# Fitting an antibody to a nucleoside phosphorylase

How does an antibody grip a surface that mixes aromatic rings, polar side chains and exposed backbone? It must cover the greasy parts while replacing the hydrogen bonds that polar groups make with water. That is the problem posed by this pyrimidine/purine nucleoside phosphorylase from Bacteroidota.

Target: MSTTNNESPVAHNSYFDGTVQSLALATDKGKATVGVMKPGKYTFGTAAPEEMIVVAGELNVKLPGEDWAVYYAHQPFSIAANQSFDVSCDNDVAYICYYG

Starting antibody Fv: VH: EVQLVQSGAEVKKPGSSVKVSCKASGGTFRDSFFSWVRQAPGQGLEWMGAIVLITDTTNYAQKFQGRVTITADESTSTAYMELSSLRSEDTAVYYCARKLISNPRRLYWGQGTLVTVSS VL: NFMLTQPHSVSESPGKTVTISCTRSSGSFGGGYVQWYQQRPGSAPTTVIYEGSKRPSGVPDRFSGSIDSSSNSASLTISGLKTEDEADYYCQSYDNDGRYGIFGGGTKLTVL

Modelled complex:
């Protein structure tokens, strides 16, 4: 399920049969991805510390050791490396994720 | 469904290099965190390093820093580990392991590749 | 830059319970920085516990994991021991950044 290739100037990521997709970018804060989630429930793993910021929509998030909480547009949350977290949304969500 | 198939056993001379391949099937390749782990005869598991494809970053155990290079080729769905300046104590079975961002609850292991370093 | 210390071997009779310890020399295990792997002779390892206490699908519930922050140790507990559980067991963790992995020395479990 790869896009047109690594030759594209913008790397494309696709998960869960295409219901979550993101585009890679470099920022002054480091490497990031901007993504879209269709309505659903998803479990993500991490390999580096991540900060996620909801850009549009509302995202339900269950972080390690915490209860479910709702994050609205412009609200951040962080996840440590080598953990997993659960999310769900009833409508489309856009986000940016910073790594590192 | 997720499978990792590694390249075959190799016999190497001291001072040379070895490059072990790990071909992945199942899941989206960029979804991968690949780790490389070795096991000397009769010994335990030893973590060597990892590559995170989504950020194109690598991390190496200090013991191997300067001798190990971990890479991945998306067009062939293959991860690689190259170890240089081989010594007899590098004789081991080398494993690749894969974790998916979208399925982080399981680490998948390759079958292992025996590398023998002898003169 | 830390070590994970495991006992070299443990043994116990079928039907009994065994606990394998994994003590971290510095830093914290955190909330999910412990994995446990089972390895039978001649085979690649398989995961029996991840993120401290979670079981992958297909792993029997007689396998459990825990972390004791006060002693900076993790434990793999196997109840109702079966002869098929005879294997080497490794704990594995990451540094606080999650970038560098380290394995314990491994524990040989004998079921007698």
């Amino acid at each position: 399920m790869s896009t047109t290739n690594n030759e594209s100037p913008v790397a494309h990521n696709s998960y869960f049969d295409g219901t979550v997709q993101s585009l890679a970018l470099a920022t002054d804060k480091g490497k990031a991805t901007v993504g879209v989630m269709k309505p659903g429930k998803y479990t993500f793993g991490t390999a580096a510390p991540e900060e996620m910021i909801v850009v549009a929509g509302e995202l339900n998030v269950k972080l390690p050791g915490e209860d479910w909480a709702v994050y609205y547009a412009h609200q951040p949350f962080s996840i440590a490396a080598n953990q997993s977290f659960d999310v769900s949304c009833d409508n489309d969500v856009a986000y940016i994720c910073y790594y590192g | 469904e997720v499978q990792l198939v590694q390249s075959g056993a190799e016999v190497k001379k001291p001072g040379s290099s070895v490059k072990v391949s790990c071909k992945a099937s199942g899941g989206t390749f960029r979804d991968s965190f690949f780790s490389w782990v070795r096991q000397a005869p009769g010994q335990g598991l030893e973590w060597m390093g990892a590559i995170v494809l989504i950020t194109d970053t690598t991390n190496y155990a200090q013991k191997f820093q300067g001798r190990v290079t971990i890479t991945a080729d998306e067009s062939t769905s293959t991860a690689y580990m190259e170890l240089s300046s081989l010594r007899s104590e590098d004789t081991a079975v080398y494993y690749c392991a894969r974790k998916l961002i979208s399925n982080p609850r399981r680490l998948y292991w390759g079958q292992g590749t025996l590398v023998t370093v002898s003169s | 830059n830390f070590m994970l210390t495991q006992p070299h071997s443990v043994s116990e009779s079928p039907g009994k319970t065994v606990t394998i310890s994994c003590t971290r020399s510095s830093g914290s295990f955190g909330g999910g920085y412990v994995q446990w792997y089972q390895q039978r002779p001649g085979s690649a390892p398989t995961t029996v516990i991840y993120e401290g206490s979670k079981r992958p699908s297909g792993v029997p519930d007689r396998f459990s994991g825990s972390i004791d922050s006060s002693s900076n140790s993790a434990s793999l507990t196997i109840s109702g021991l079966k002869t098929e559980d005879e294997a080497d067991y490794y704990c594995q963790s990451y540094d606080n950044d999650g970038r560098y992995g380290i394995f314990g020395g491994g524990t040989k479990l004998t079921v007698l």

Antibody residues carry HC (heavy chain) or LC (light chain), and unprefixed residues are the target's. Numbering is sequential along each chain. Every structure and outcome here is computed, not measured in a laboratory. Each variant is built on and compared with the parent, the best design so far.

## HC R30->S + HC K99->V

HC R30 hydrogen-bonds to N13, and HC K99 to N82. What happens when both become short and uncharged?

Prediction: A large predicted loss. No reliable binding pose emerges. The lost bonds may matter, but their effects cannot be separated.

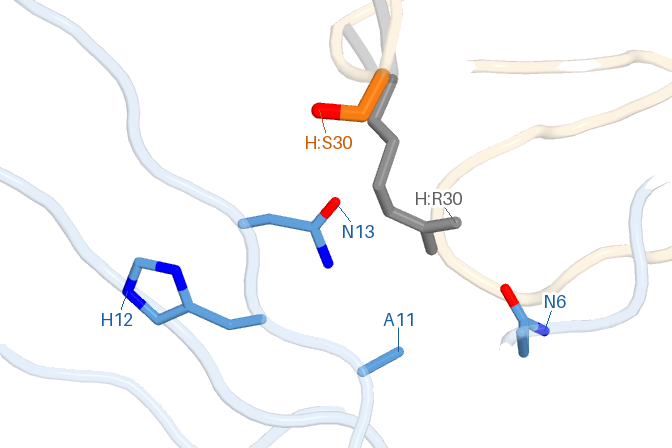
HC R30->S near N6 and N13, with the old side chain gray, the new one orange and target residues blue. Here and below, any dashes link polar atoms that lie close in one sampled model; the text goes by what most predictions agree on, which may be fewer bonds.

## HC R30->H + HC S102->N

HC R30 bonds to N13, while HC S102 rests against Y15 and F16. Can other polar residues do these jobs?

Prediction: The pair is expected to hurt badly. The antibody's placement becomes uncertain, leaving no contacts to explain why.

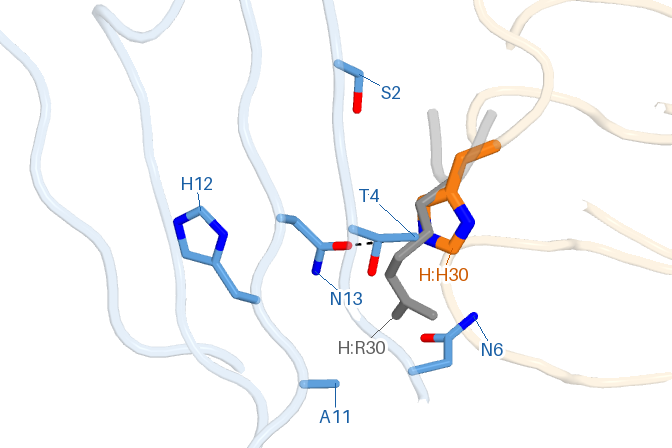
HC R30->H near N6, H12 and N13.

## LC Y33->M + LC E51->D

LC Y33 bonds to the A81 backbone and touches Q83. LC E51 touches Q83 and bonds to the S84 side chain and backbone. How do methionine and a shorter acid fare?

Prediction: They underperform severely in silico. LC M33 only grazes A81 and N82. LC D51 keeps just the S84 side-chain bond, perhaps lacking the reach for both.

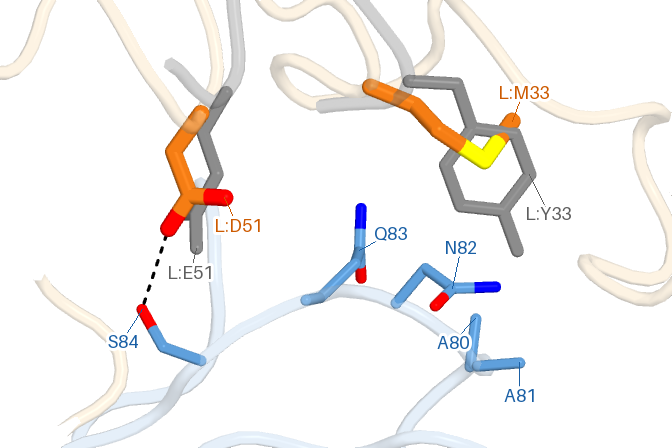
LC Y33->M + LC E51->D beside A81, Q83 and S84.

## LC Y33->G + LC R99->K

LC R99 skims P49, N82 and G100. What if it becomes lysine while LC Y33 loses the ring that meets A81 and Q83?

Prediction: Essentially no change. Neither new residue holds a contact, but HC D56 and HC D73 reach T4 and N5, which may compensate.

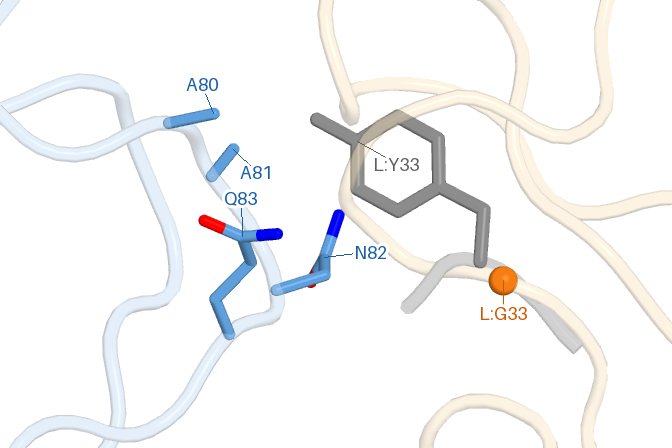
LC Y33->G beside A81, N82 and Q83.

## HC S102->V + LC Y33->H

HC S102 faces Y15 and F16, and LC Y33 lies on A81 and Q83. Do a greasier residue and a smaller ring suit these spots?

Prediction: A large predicted loss. HC V102 adds F44, and LC H33 touches N82 and Q83 without the A81 bond. HC I101 and HC P104 lose contacts, so valine may disturb their loop.

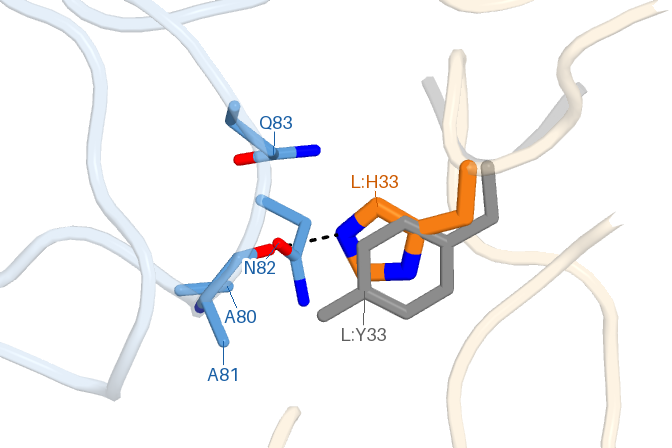
LC Y33->H beside A81, N82 and Q83.

## HC T58->A + HC I101->K

HC T58 has no lasting contact. HC I101, in CDR-H3, lies against Y15 and F44 and pairs backbones with G45. What do alanine and a charged lysine bring?

Prediction: A predicted gain, and both mutations join the parent. HC K101 keeps those contacts, adding another G45 backbone bond and a salt bridge to E50. Lysine's carbon stem plausibly covers the rings while its tip reaches the acid, though its effect is not isolated.

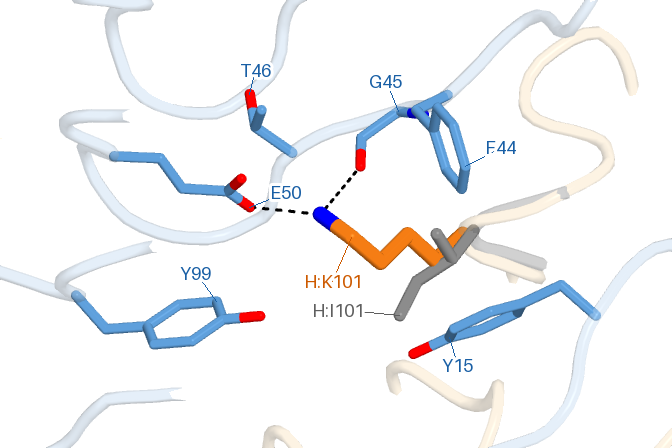
HC I101->K among Y15, F44, G45 and E50.

## HC K101->H + LC G30->E

HC K101 now reaches E50, while LC G30 holds nothing. What follows from histidine and glutamate here?

Prediction: The variant underperforms in silico. HC H101 retains the ring contacts and G45 bonds, and LC E30 brushes Q83. The salt bridge disappears, a likely cause.

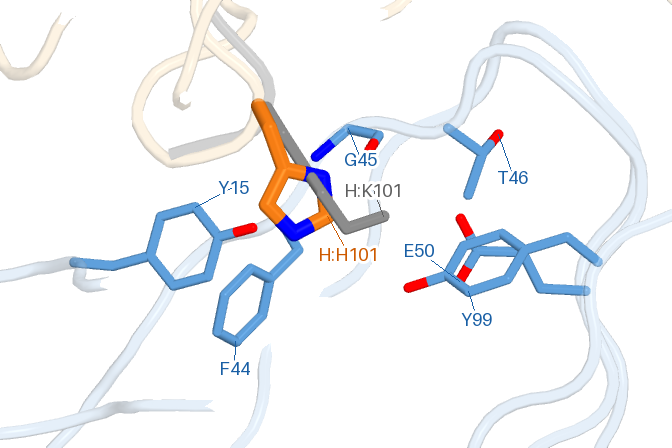
HC K101->H among Y15, F44, G45 and E50.

## HC P104->T + LC E51->L

HC P104 lies along T43, F44 and G45 and touches S84, to which LC E51 bonds. What if the loop loses its proline and the acid turns hydrophobic?

Prediction: This is expected to hurt greatly. No dependable pose remains. A looser loop and the missing S84 bond could both contribute.

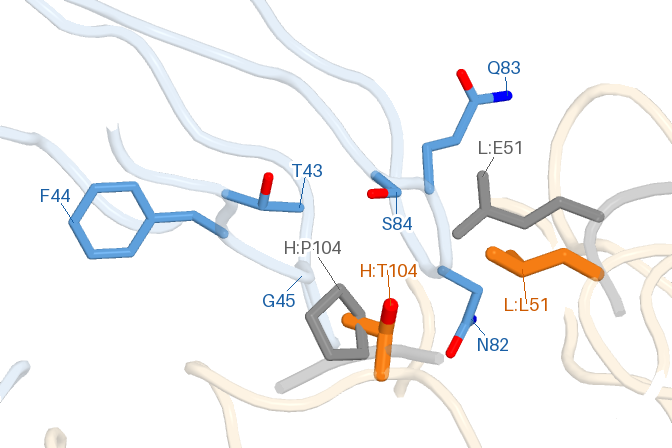
HC P104->T + LC E51->L near T43, G45 and S84.

## HC F33->S + LC G98->N

HC F33 covers G45, T46 and A47, and the LC G98 backbone bonds to N82. How does removing a ring and adding an amide balance out?

Prediction: As a predicted loss. HC S33 scarcely reaches A47. LC N98 adds an A81 backbone bond, apparently too little to repay the lost aromatic cover.

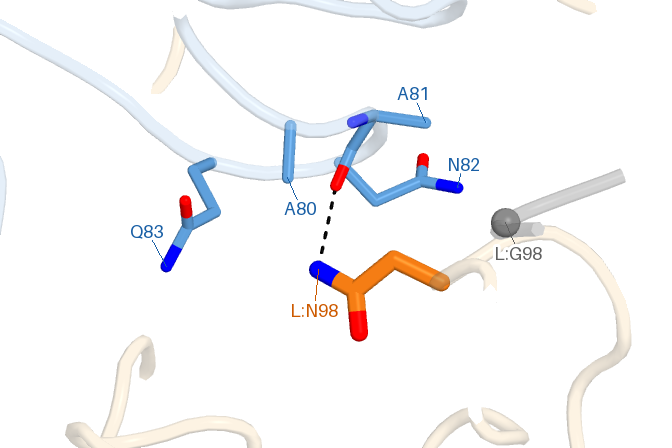
LC G98->N beside A81 and N82.

## HC D31->Y + HC T55->L

HC D31 touches Y15. HC T55 touches Y99 and bonds through its backbone to K31. What does more bulk do?

Prediction: It is expected to hurt. The pose shifts, with HC Y31 meeting N13, T33 and Y99, and HC L55 meeting A48, Y99 and G100. The K31 bond and HC F33's hold on G45 and T46 vanish, suggesting that the bulk displaces useful contacts.

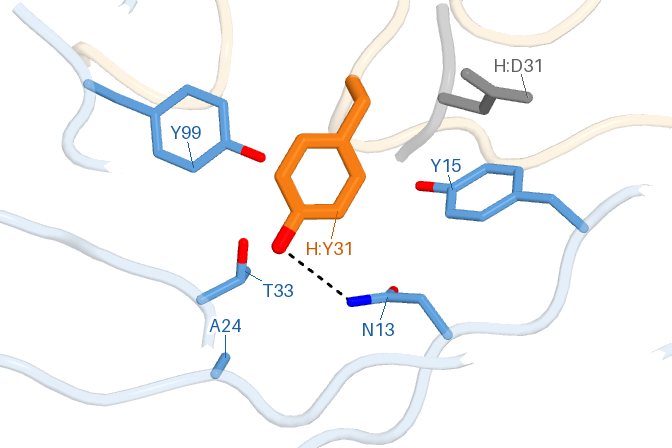
HC D31->Y near N13, T33 and Y99, with the old binder overlaid on the new pose.

## HC T55->V + HC L100->F

HC T55 sits by K31 and Y99, while HC L100 has no stable contact. What if a methyl replaces threonine's hydroxyl and leucine becomes aromatic?

Prediction: The pair outperforms in silico and is carried forward. HC V55 keeps its backbone bond and nestles against K31, A32 and Y99, probably a good fit for a compact hydrophobe. HC F100 does not engage the target, so any contribution is presumably indirect.

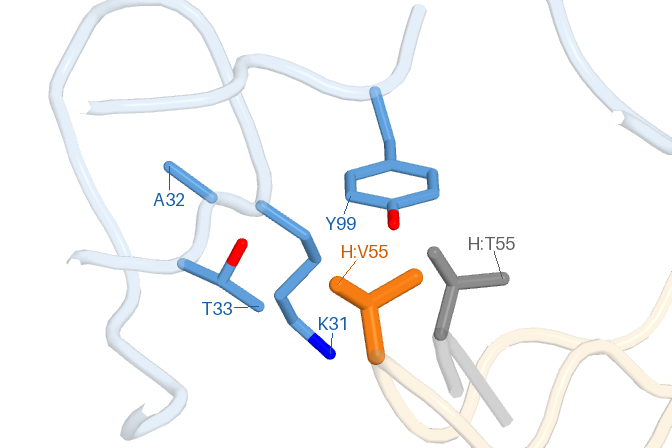
HC T55->V beside K31, A32 and Y99.

## HC I54->L + LC R99->Y

HC I54 touches Y99 and bonds through its backbone to N13. LC R99 now bonds to the G100 backbone. How do leucine and tyrosine compare?

Prediction: A predicted loss. HC L54 keeps the same contacts, while LC Y99 trades the bond for packing against A48, P49 and G100. That trade, or HC V55 losing A32, may be responsible.

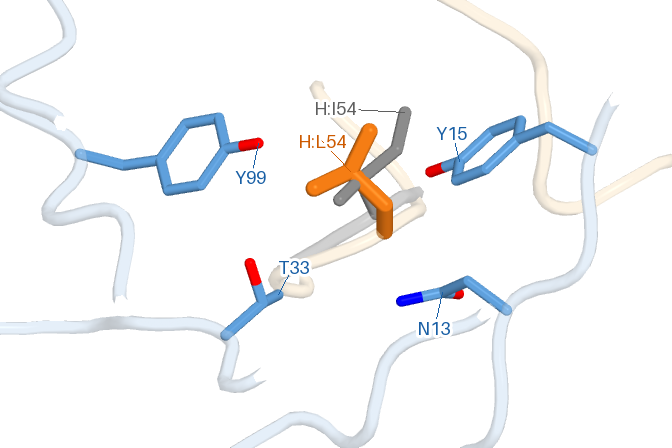
HC I54->L near N13 and Y99.

## HC T28->I + LC G31->V

HC T28 grazes S14, and LC G31 grazes Q83. Does hydrophobic bulk at these edges matter?

Prediction: The result is about neutral. HC I28 remains marginal, while LC V31 reaches P64 and G65 and bonds through its backbone to Q83. The contacts do not explain why no gain follows.

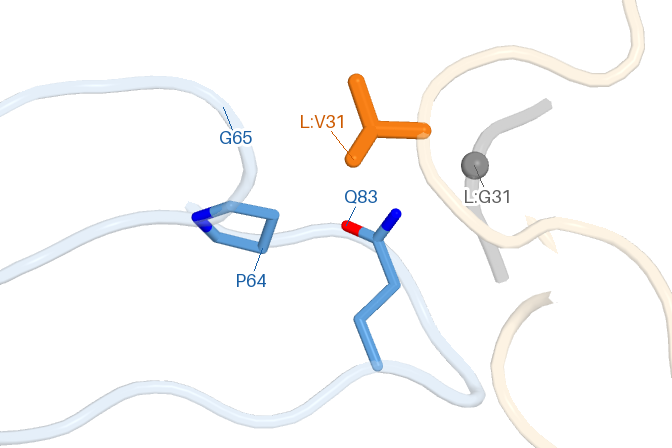
LC G31->V near P64, G65 and Q83.

## LC G32->N + LC R99->K

LC G32 skims N82 and Q83, and LC R99 bonds to G100. What do asparagine and lysine change?

Prediction: Very little in silico. LC N32 merely brushes Q83, and LC K99 brushes G100. The G100 bond may be dispensable, or offset by a new one from LC G31 to Q83.

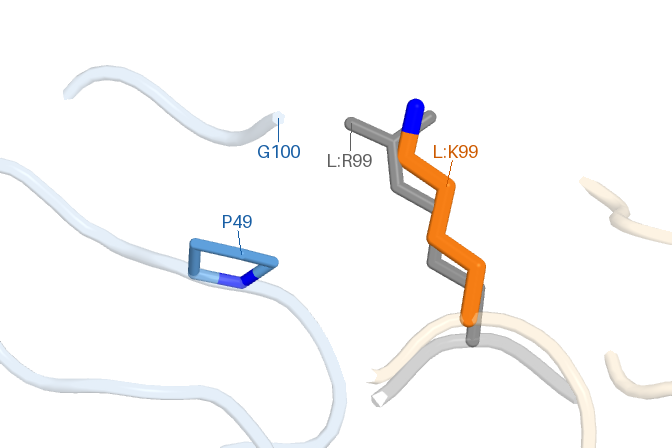
LC R99->K near P49 and G100.

## HC S102->T + HC N103->P

HC S102 meets Y15 and F16, and HC N103 hardly reaches T43. How does the loop take a branched residue and another proline?

Prediction: It underperforms sharply in silico. HC T102 adds F44 and HC P103 settles on T43, but CDR-H2 loses bonds to N6 and N13. Every replacement of HC S102 has accompanied a large loss, suggesting tight space, though none is tested alone.

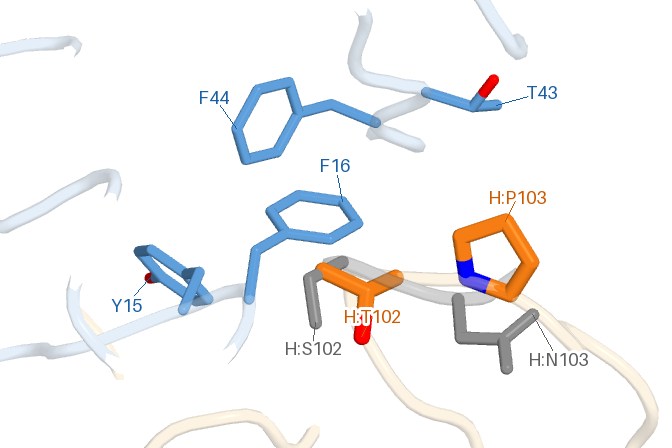
HC S102->T + HC N103->P beside Y15, F16, T43 and F44.

## HC T28->E + HC I54->A

HC T28 skims S14, and HC I54 contacts N13 and Y99. What if the first lengthens into an acid and the second shrinks?

Prediction: This is expected to help, and it becomes the parent. HC E28 rests on S14, while HC A54 keeps the N13 bond and Y99 contact. Closer packing, relieved crowding or both could explain it.

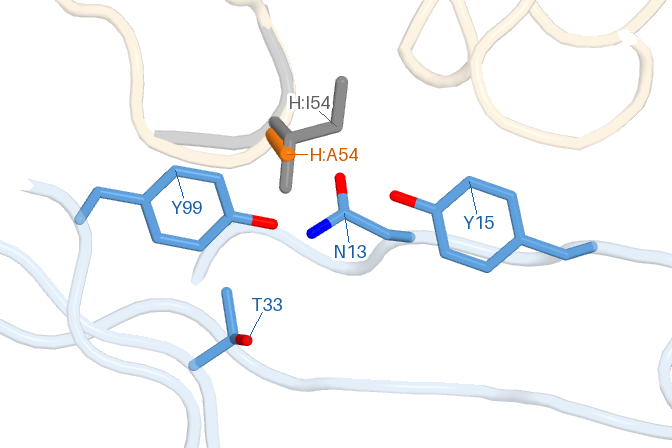
HC I54->A near N13 and Y99.

## HC K99->E + HC P104->R

HC K99 now only brushes T46 and N82, and HC P104 lines T43, F44 and G45. What comes of a charge reversal and a long arginine?

Prediction: A predicted loss. HC E99 holds no contact. HC R104 bonds to the N82 and Q83 backbones but leaves T43 and F44. LC E51 loses contacts with Q83 and S84, possibly displaced by arginine.

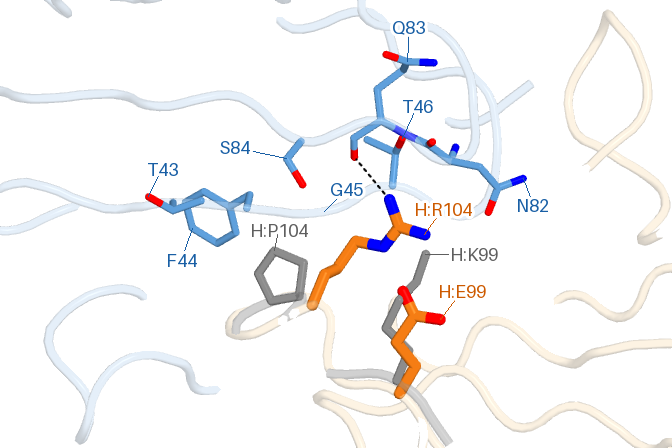
HC K99->E + HC P104->R near G45, N82, Q83 and S84.

## HC R106->S + LC R99->K

HC R106 has no persistent contact, while LC R99 bonds to the G100 backbone. Does either need to be arginine?

Prediction: Apparently not, as the variant ties with the parent, which stays. HC S106 remains unengaged, and LC K99 keeps the bond.

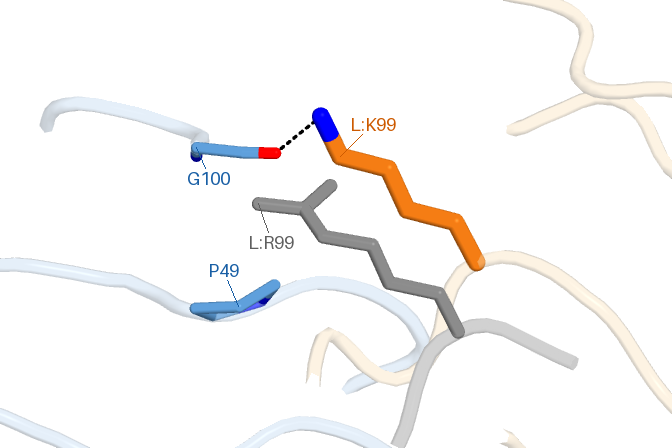
LC R99->K beside P49 and G100.

## What the target asks of a binder

The best design carries HC T28->E + HC I54->A + HC T55->V + HC T58->A + HC L100->F + HC I101->K. It far outperforms the start in silico, with a confidently modelled interface.

Its sequence: VH: EVQLVQSGAEVKKPGSSVKVSCKASGGEFRDSFFSWVRQAPGQGLEWMGAIVLAVDTANYAQKFQGRVTITADESTSTAYMELSSLRSEDTAVYYCARKFKSNPRRLYWGQGTLVTVSS VL: NFMLTQPHSVSESPGKTVTISCTRSSGSFGGGYVQWYQQRPGSAPTTVIYEGSKRPSGVPDRFSGSIDSSSNSASLTISGLKTEDEADYYCQSYDNDGRYGIFGGGTKLTVL

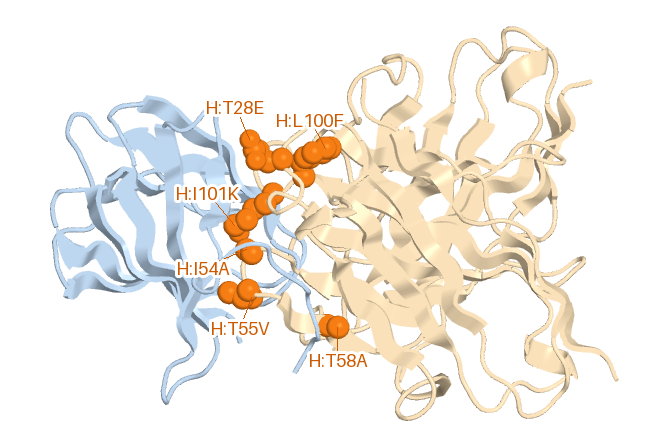
The whole complex, with the target pale blue, the binder pale orange and mutated side chains as orange spheres.

The predictions favor a CDR-H3 that pairs backbones with G45, with HC K101 crossing Y15 and F44 to reach E50, a small HC S102 by F16, and HC P104 along the strand. Around it they favor aromatic HC F33 over G45 to A47, compact hydrophobes at HC 54 and HC 55 by Y99, and hydrogen bonds from HC R30 to N13 and LC E51 to S84. In the model, HC E28 touches S14, and framework residues HC T71 to HC S75 hold the target's N-terminal stretch.

The predictions disfavor enlarging HC S102, replacing HC P104 or LC E51, and adding bulk at HC 31 and HC 55 together. Since mutations come in pairs, each preference is an inference, but extra contacts generally bring no predicted gain when established ones are sacrificed.